Mutating a minibinder against a Marvinvirus DUF7736 protein

The target, a DUF7736 domain-containing protein from Marvinvirus, or possibly one domain of it: MNPAPREFDIAVVLSVYYDILLCAFEDYRELLNYMTGHDVAIWEIPRARRLCADALEIQYPILTLPLMPEGFKNDHMHSGKFIRKATKDFGAPLLPVAPIDPGKFVPHGPFEGDAYVKAGS

The starting binder, 88 residues long: SERELREKLERWAQSEKKKGNISEEEVHDILRAAATFLLSQYASELLEAGLSPKERRKKLKERAERMGFDVDEYDVDLDEIVRFTRRR

Folding the sequences together gives this model.
Amino acid sequence: MNPAPREFDIAVVLSVYYDILLCAFEDYRELLNYMTGHDVAIWEIPRARRLCADALEIQYPILTLPLMPEGFKNDHMHSGKFIRKATKDFGAPLLPVAPIDPGKFVPHGPFEGDAYVKAGS
Amino acid sequence: SERELREKLERWAQSEKKKGNISEEEVHDILRAAATFLLSQYASELLEAGLSPKERRKKLKERAERMGFDVDEYDVDLDEIVRFTRRR
């Protein structure tokens, strides 16, 4: 029997899928790290996000439906309503997520190796 | 410096675009993600320091300008960042 996948708040899953913040950015990045198996660098985030969003759609086909209302504004009222409705539609506030296939995400960036890690100092 | 980091990242992204490895849209997305990441870290510091949401938004805007990130050009939403800041 395989171990159960790690669970994530639906707001985090939606944030990665729609590329908006409905959660702290730390949580957004943590889901990317979990799904890719890497410590995703800031310049890698858009590519990682796209790979993870594709995988999330496969795991949760309901994401292919137009869940996000037309004219959505990410303010307190609209985000709260969206998250609550999505929770009902998915049937749970926490969603198990499987990582993407091993090796599908290959680290790439401006400073391969150690170079960019030092650039921020 | 903060501005030097942004400039290096932008130069690299533009170079990758010239090579055909990424599109102009991807350059934009990379810069937006970098700004969002860096400003979110700062927002957490401001929240722990006890600043109100309005004060944090102001400080985030000032920090973005100092870094050379045009929040409007790269579609960086400071209100999202303030709203979803997590206390450490």
């Amino acid at each position: 029997m395989n171990p159960a996948p790690r669970e994530f708040d639906i707001a985090v899953v939606l944030s990665v899928y729609y590329d908006i913040l409905l959660c702290a950015f730390e949580d957004y990045r943590e889901l990317l790290n979990y799904m890719t198996g890497h410590d995703v660098a800031i310049w890698e985030i858009p590519r990682a996000r796209r790979l993870c969003a594709d995988a999330l759609e496969i795991q949760y086909p309901i994401l292919t439906l137009p869940l996000m209302p037309e004219g959505f504004k990410n303010d307190h009222m609209h985000s709260g309503k969206f998250i609550r409705k999505a929770t009902k539609d998915f049937g749970a506030p926490l969603l198990p997520v499987a990582p993407i296939d091993p090796g599908k995400f290959v680290p790439h960036g401006p400073f391969e190796g150690d170079a960019y890690v030092k650039a921020g100092s | 410096s903060e501005r030097e980091l942004r400039e290096k990242l932008e130069r690299w992204a533009q170079s990758e675009k010239k090579k055909g490895n990424i599109s102009e849209e991807e350059v934009h997305d990379i810069l937006r993600a970098a700004a969002t990441f860096l400003l979110s870290q700062y927002a957490s510091e401001l929240l722990e320091a006890g600043l109100s949401p309005k004060e944090r938004r102001k400080k985030l805007k000032e920090r973005a300008e100092r870094m050379g990130f045009d929040v409007d050009e790269y579609d960086v939403d400071l209100d999202e960042i303030v709203r979803f800041t997590r206390r450490r």

The site on the target has a hydrophobic patch formed by Phe25, Ile42, Trp43, Ile45 and Pro46, with charged groups nearby at Asp19, Asp27, Arg47 and Arg50. It extends to Leu21 through Ala24, Asn74 through His76, and the stretch around Pro110 and Tyr116. All structures and binding outcomes here are computed predictions, with no experimental measurements behind them. Each mutant is made from, and compared with, the template, meaning the best design so far.

The first mutant combines I81L, R83Y and R86H. Binder Ile81 grazes target Leu21, Arg83 hydrogen-bonds to target Asn74 and lies along Asn74 through His76, and Arg86 touches target Ala24 and Glu26 while forming a salt bridge with Asp27. With these mutations, the binder ends up binding worse in the prediction. Tyr83 keeps only target His76, and His86 lacks the salt bridge. Either loss could be responsible.

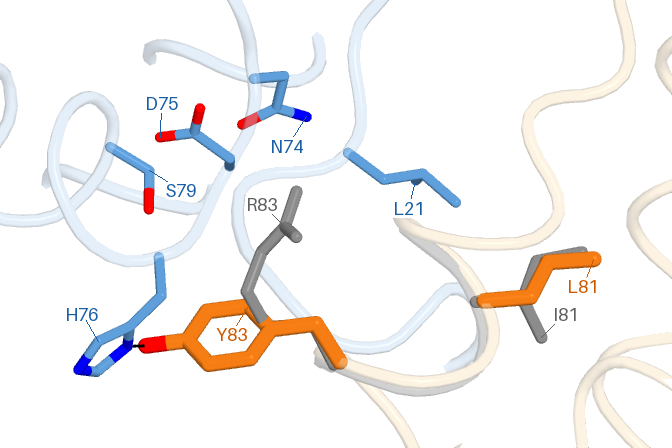
R83Y and I81L near target Leu21, Asn74 and His76, with old side chains gray, new ones orange and target residues blue. Throughout, dashed lines are the polar contacts of just the one model drawn; a bond that most other predictions lack is treated as absent in the text.

K8Y and L9Y alter the binder's first helix, where Lys8 has no steady contact and Leu9 brushes target Ile42, Trp43 and Tyr116. This mutant is predicted to bind about as tightly as the template, which is retained. The tyrosines only skim the target, so their extra bulk probably buries little surface.

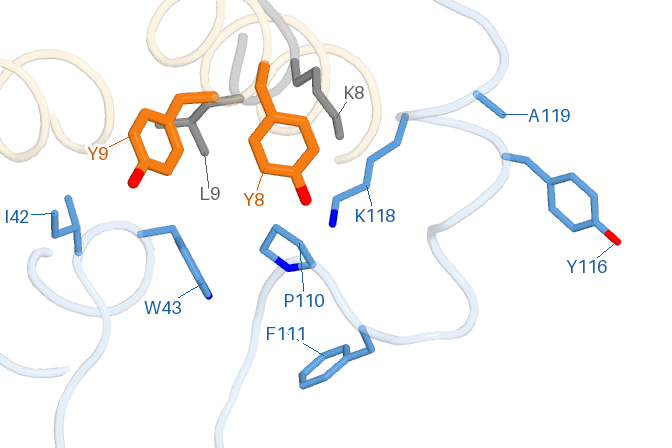
K8Y and L9Y near target Ile42, Trp43, Pro110 and Tyr116.

Next come L5I, E80M and F84R. Binder Leu5 rests on target Tyr116, Glu80 touches target Leu21 and hydrogen-bonds to Asn74, and Phe84 covers target Leu21 through Cys23. The modelled mutant engages the target less strongly than the template does. Ile5 loses contact, Met80 leaves target Asn74, and Arg84 gives up target Leu21 while hydrogen-bonding to Ser79 and the Leu22 backbone. The new bonds apparently do not repay the losses.

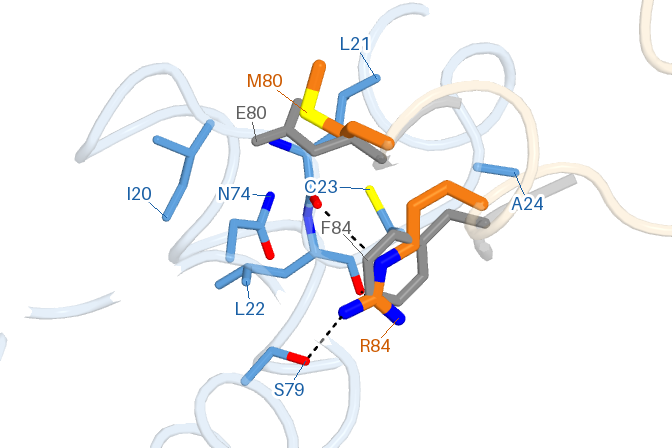
F84R and E80M near target Leu21, Leu22, Asn74 and Ser79.

L9F, E26L and F84Y replace the binder's lightly engaged Leu9, its Glu26, which pairs with target Arg50, and its Phe84 on the target's Leu21 loop. The predicted outcome, against the template, is a loss. Phe9 reaches target Trp43 and Tyr84 bonds to target Ser79, but the pose shifts and Leu26 meets target Tyr116 instead of Arg50. The missing salt bridge is a plausible cause.

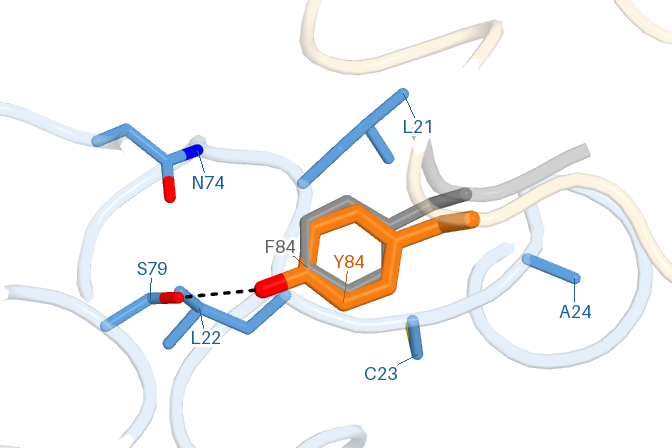
F84Y near target Leu21, Leu22, Cys23 and Ser79.

S40E and F84R place charges at binder Ser40, which grazes target Phe25, and Phe84, which covers target Leu21 through Cys23. Here the binder ends up with far worse predicted binding. No reliable pose emerges, so contacts cannot explain the result, although charges beside hydrophobic groups may be costly to strip of water.

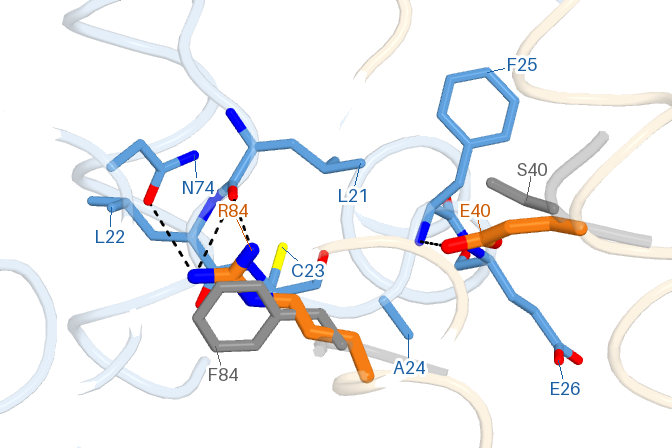
F84R and S40E near target Leu21, Cys23 and Phe25.

Another mutant carries E16K, R83M and F84Y. Binder Glu16 brushes target His108, Arg83 bonds to target Asn74, and Phe84 lies on the target's Leu21 loop. The mutant is expected to bind about as tightly as the template and is not adopted. Met83 loses the hydrogen bonds but still lies along target Asn74 through His76, while Tyr84 keeps the ring's packing and bonds to target Ser79. Gains and losses may cancel.

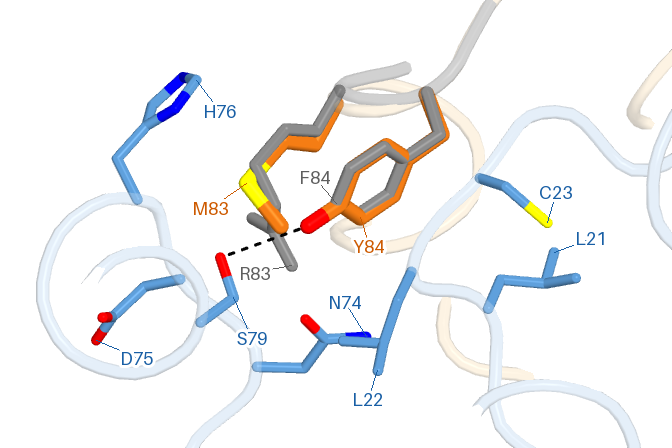
F84Y and R83M near target Leu21, Asn74, His76 and Ser79.

R32A and E80Y replace binder Arg32, salt-bridged to target Asp19, and Glu80, bonded to target Asn74. In the model, this mutant engages the target far less strongly than the template does. Ala32 makes no steady contact. Tyr80 trades target Asn74 for bonds to the backbone of Cys23 and Phe25, and binder Phe84 slips off target Leu21. The lost charge pair and the rearrangement may both contribute.

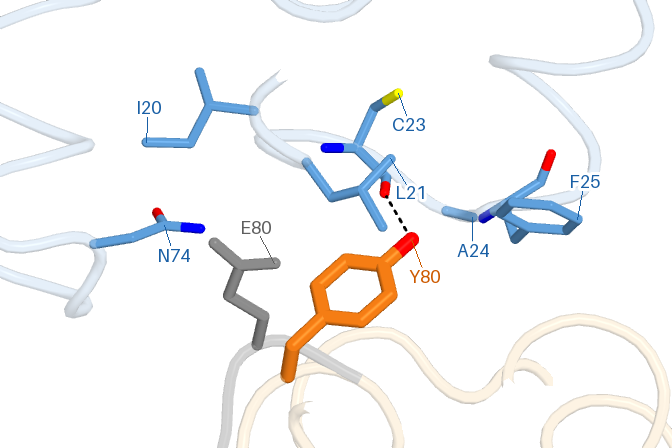
E80Y near target Leu21, Cys23, Phe25 and Asn74.

W12L and I30W change binder Trp12, which spans target Trp43 and His108 through Pro110, and Ile30, which meets target Trp43 and Pro46. The computed outcome is a large loss. Leu12 reaches only target Pro110 and Phe111, while Trp30 finds no new partners. A large ring at position 30 seems unable to stand in for one at 12.

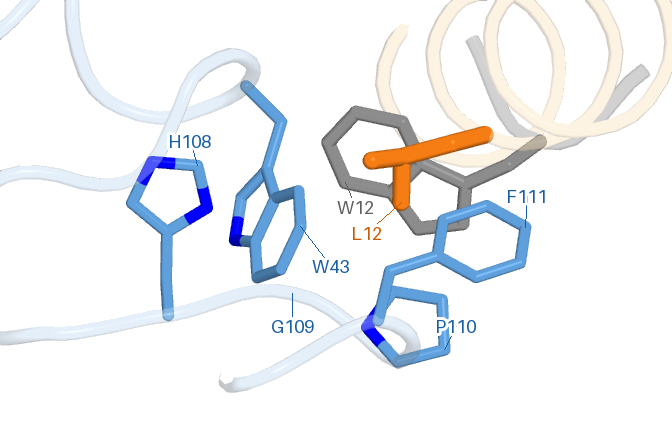
W12L near target Trp43, Pro110 and Phe111.

E26W and A33E alter binder Glu26, the partner of target Arg50, and Ala33, which sits against target Ile45 and Pro46. As for this pair, the binder ends up binding far worse in the prediction, and its placement is uncertain. Removing a salt bridge while pushing a carboxylate into a hydrophobic patch is a likely explanation.

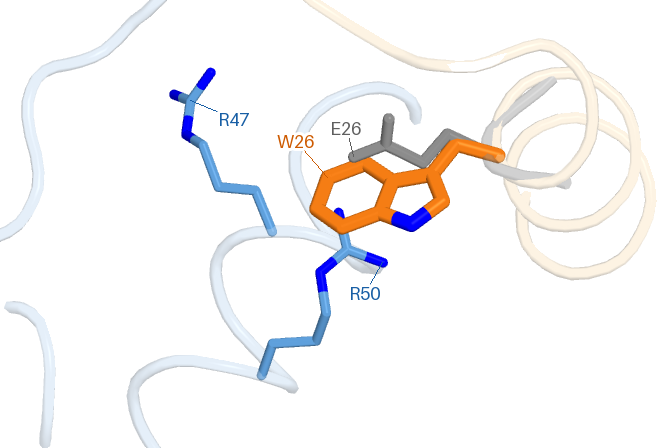
E26W laid onto the template's pose, beside target Arg47 and Arg50.

W12L now comes with I81W and R86F. Binder Trp12 lies against target Trp43 and the Pro110 loop, Ile81 skims target Leu21, and Arg86 pairs with target Asp27. The mutant is predicted to bind far less tightly than the template. There is no trustworthy pose to inspect. Both W12L mutants fare badly, which suggests that the tryptophan matters, though neither isolates it.

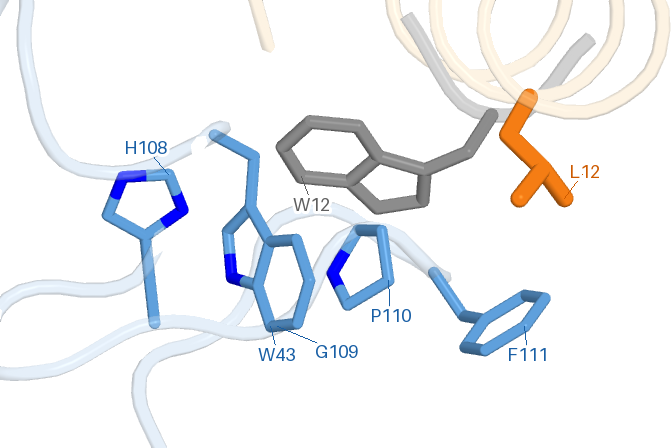
W12L beside target Trp43 and His108 through Phe111.

A33L and F37H lie in the binder's second helix, where Ala33 touches target Ile45 and Pro46, and Phe37 touches target Phe25, Arg29 and Ile42. The modelled mutant engages the target more strongly than the template does, and becomes the new template. Leu33 additionally reaches target Phe25, while His37 keeps the old ring's partners. The pair may fit the patch and its polar rim better, but neither mutation can be credited alone.

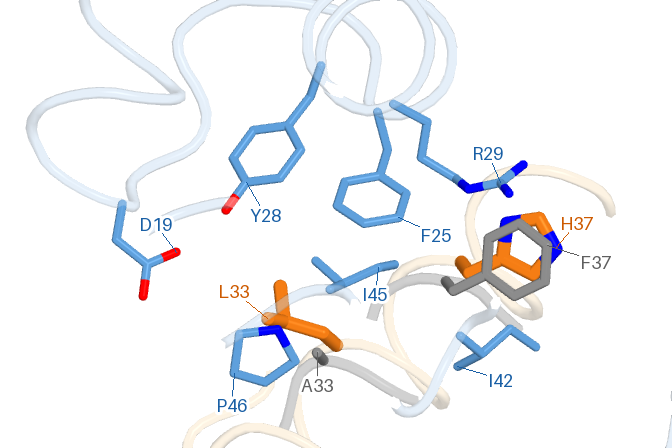
A33L and F37H near target Phe25, Arg29, Ile42, Ile45 and Pro46.

N21I, R32H and R83K follow. Binder Asn21 has no steady contact, Arg32 pairs with target Asp19, and Arg83 bonds to target Asn74. Against the new template, the predicted outcome is a large loss. The pose is unresolved, so any reason is tentative, but a short, mostly neutral histidine is probably a poor partner for target Asp19.

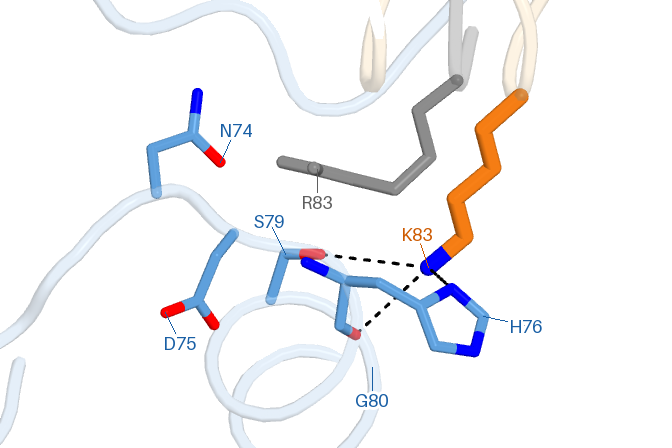
R83K near target Asn74, Asp75 and His76.

L5P, E48D and V71L affect binder Leu5, now resting on target Ala119, and binder Glu48 and Val71, which make no steady contact. With these, the binder ends up with better predicted binding, and all three are carried forward. None of the new residues holds a target contact, and binder His37 loses target Arg29, so the contacts leave the gain unexplained.

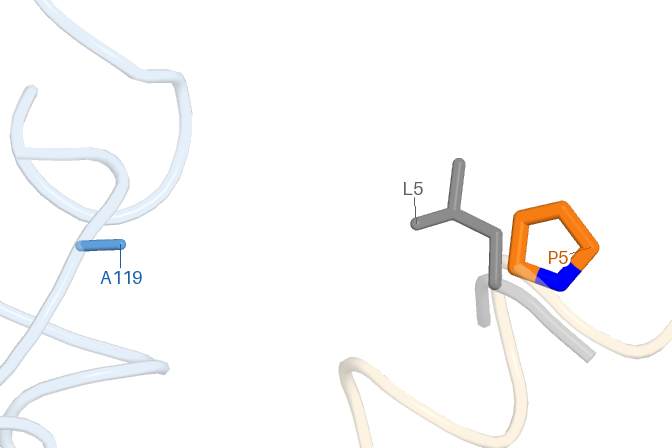
L5P near target Ala119.

D29L, R32F and R83M replace binder Asp29, which sits near the like charge of target Asp19, Arg32, which pairs with that same aspartate, and Arg83, which bonds to target Asn74. This mutant is predicted to bind far less tightly than the template. Leu29 escapes the repulsion and rests on target Pro46, but Phe32 finds no lasting contact and Met83 loses target Asn74. As in the other Arg32 mutants, the missing salt bridge is a likely contributor.

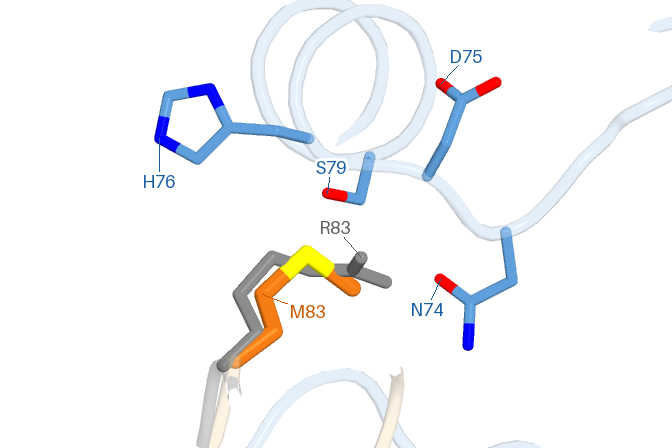
R83M near target Asn74, Asp75 and His76.

K17H and E73K change binder Lys17 and Glu73, neither in steady contact with the target. The modelled mutant engages the target more strongly than the template does, and replaces it. The new residues also stay clear of the target, but binder Pro5 and Leu9 now settle against target Tyr116. The effect may be indirect, through the seating of the first helix.

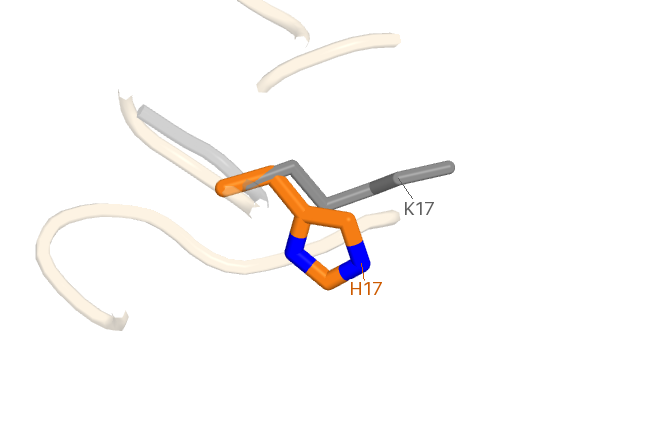
K17H, with no target residue close enough to be drawn.

E26A and I81M replace binder Glu26, now salt-bridged to target Arg47 and Arg50, and Ile81, which brushes target Leu21. The computed outcome is a large loss. Neither new residue holds a contact, binder Asn21 loses a backbone hydrogen bond to target Arg47, and the first helix leaves target Tyr116. The two arginines probably need an acidic partner here.

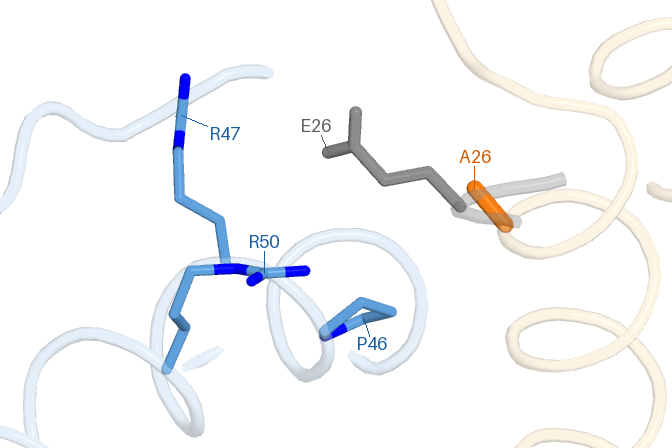
E26A near target Pro46, Arg47 and Arg50.

S40K and F84R put positive charges at binder Ser40, which skims target Phe25 and Glu26, and Phe84, which covers target Leu21 through Cys23. The binder ends up with far worse predicted binding and no dependable pose. With Arg84 present, either charge at position 40 fares badly, perhaps because these largely nonpolar surfaces accommodate charge poorly.

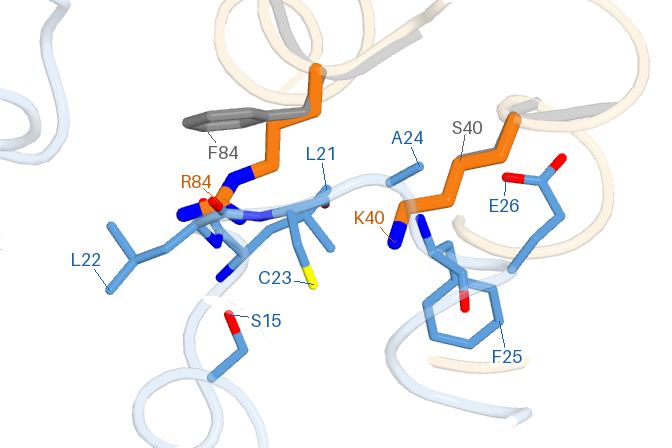
F84R and S40K laid onto the template's pose, beside target Leu21, Cys23, Phe25 and Glu26.

K8A, L33A and L51I alter binder Lys8, which grazes target Phe111 and Tyr116, Leu33, which lies on target Phe25, Ile45 and Pro46, and Leu51, which has no steady contact. The mutant is expected to bind about as tightly as the template, which is kept. Ala33 retains only target Ile45, but Ala8 settles on target Tyr116 and binder His37 hydrogen-bonds to target Arg29. Either these contacts compensate, or the leucine's extra packing matters little.

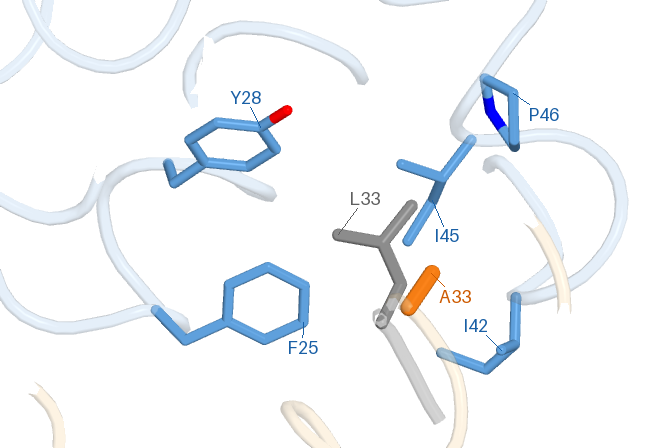
L33A near target Phe25, Ile45 and Pro46.

L33H and F84A replace binder Leu33, in the hydrophobic patch, and Phe84, on target Leu21 through Cys23. In the prediction, the mutant engages the target less strongly than the template does. His33 hydrogen-bonds to target Asp19 and Tyr28 but leaves Pro46. Ala84 keeps target Leu21 and gains a backbone bond to Ala24, but loses Leu22 and Cys23. The new polar bonds seem not to make up for the lost packing.

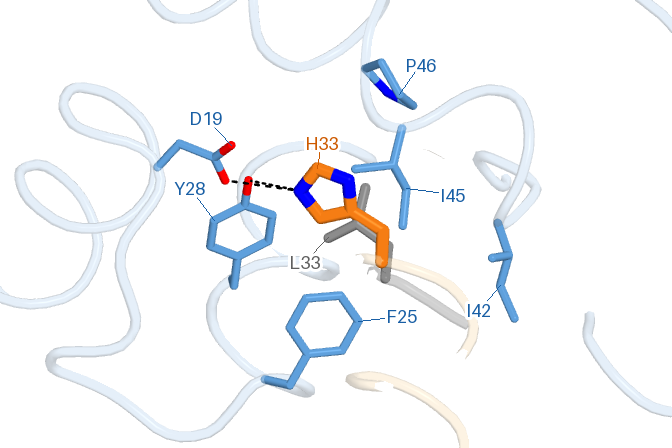
L33H near target Asp19, Phe25, Tyr28 and Ile45.

The best design overall carries L5P, K17H, A33L, F37H, E48D, V71L and E73K. It is predicted to bind far better than the starting binder, and its interface is modelled with confidence.

Its sequence: SEREPREKLERWAQSEHKKGNISEEEVHDILRLAATHLLSQYASELLDAGLSPKERRKKLKERAERMGFDLDKYDVDLDEIVRFTRRR

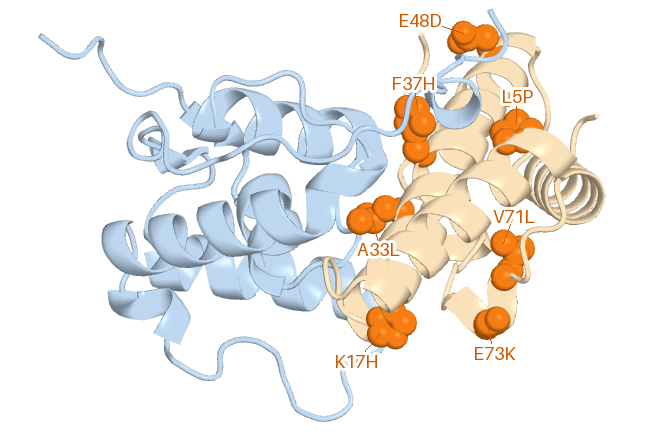
The whole final complex, with the target pale blue, the binder pale orange and the side chains that differ from the start as orange spheres.

The predictions favor a binder that covers the target's hydrophobic patch and matches the charges around it, although the role of any one residue is an inference, since mutations always come in groups. Binder Ile30, Leu33, Thr36 and His37 cover the patch, with a nonpolar leucine or alanine acceptable at 33. The large ring of Trp12 suits target Trp43 and the neighboring loop, and an aromatic ring at 84 suits target Leu21 through Cys23. At the rim, the models favor glutamate at 26 for target Arg47 and Arg50, and arginine at 32 for target Asp19. Binder Glu80 and Arg83 hold target Asn74, though methionine at 83 is tolerated in one mutant, and binder Arg86 pairs with target Asp27.

The changes to avoid, by the same predictions, are removing those salt bridges, shrinking the rings at 12 or 84, and placing charges at 33, 40 or 84. Positions with little or no direct contact remain worth varying, since mutants that change them supply some of the predicted gains.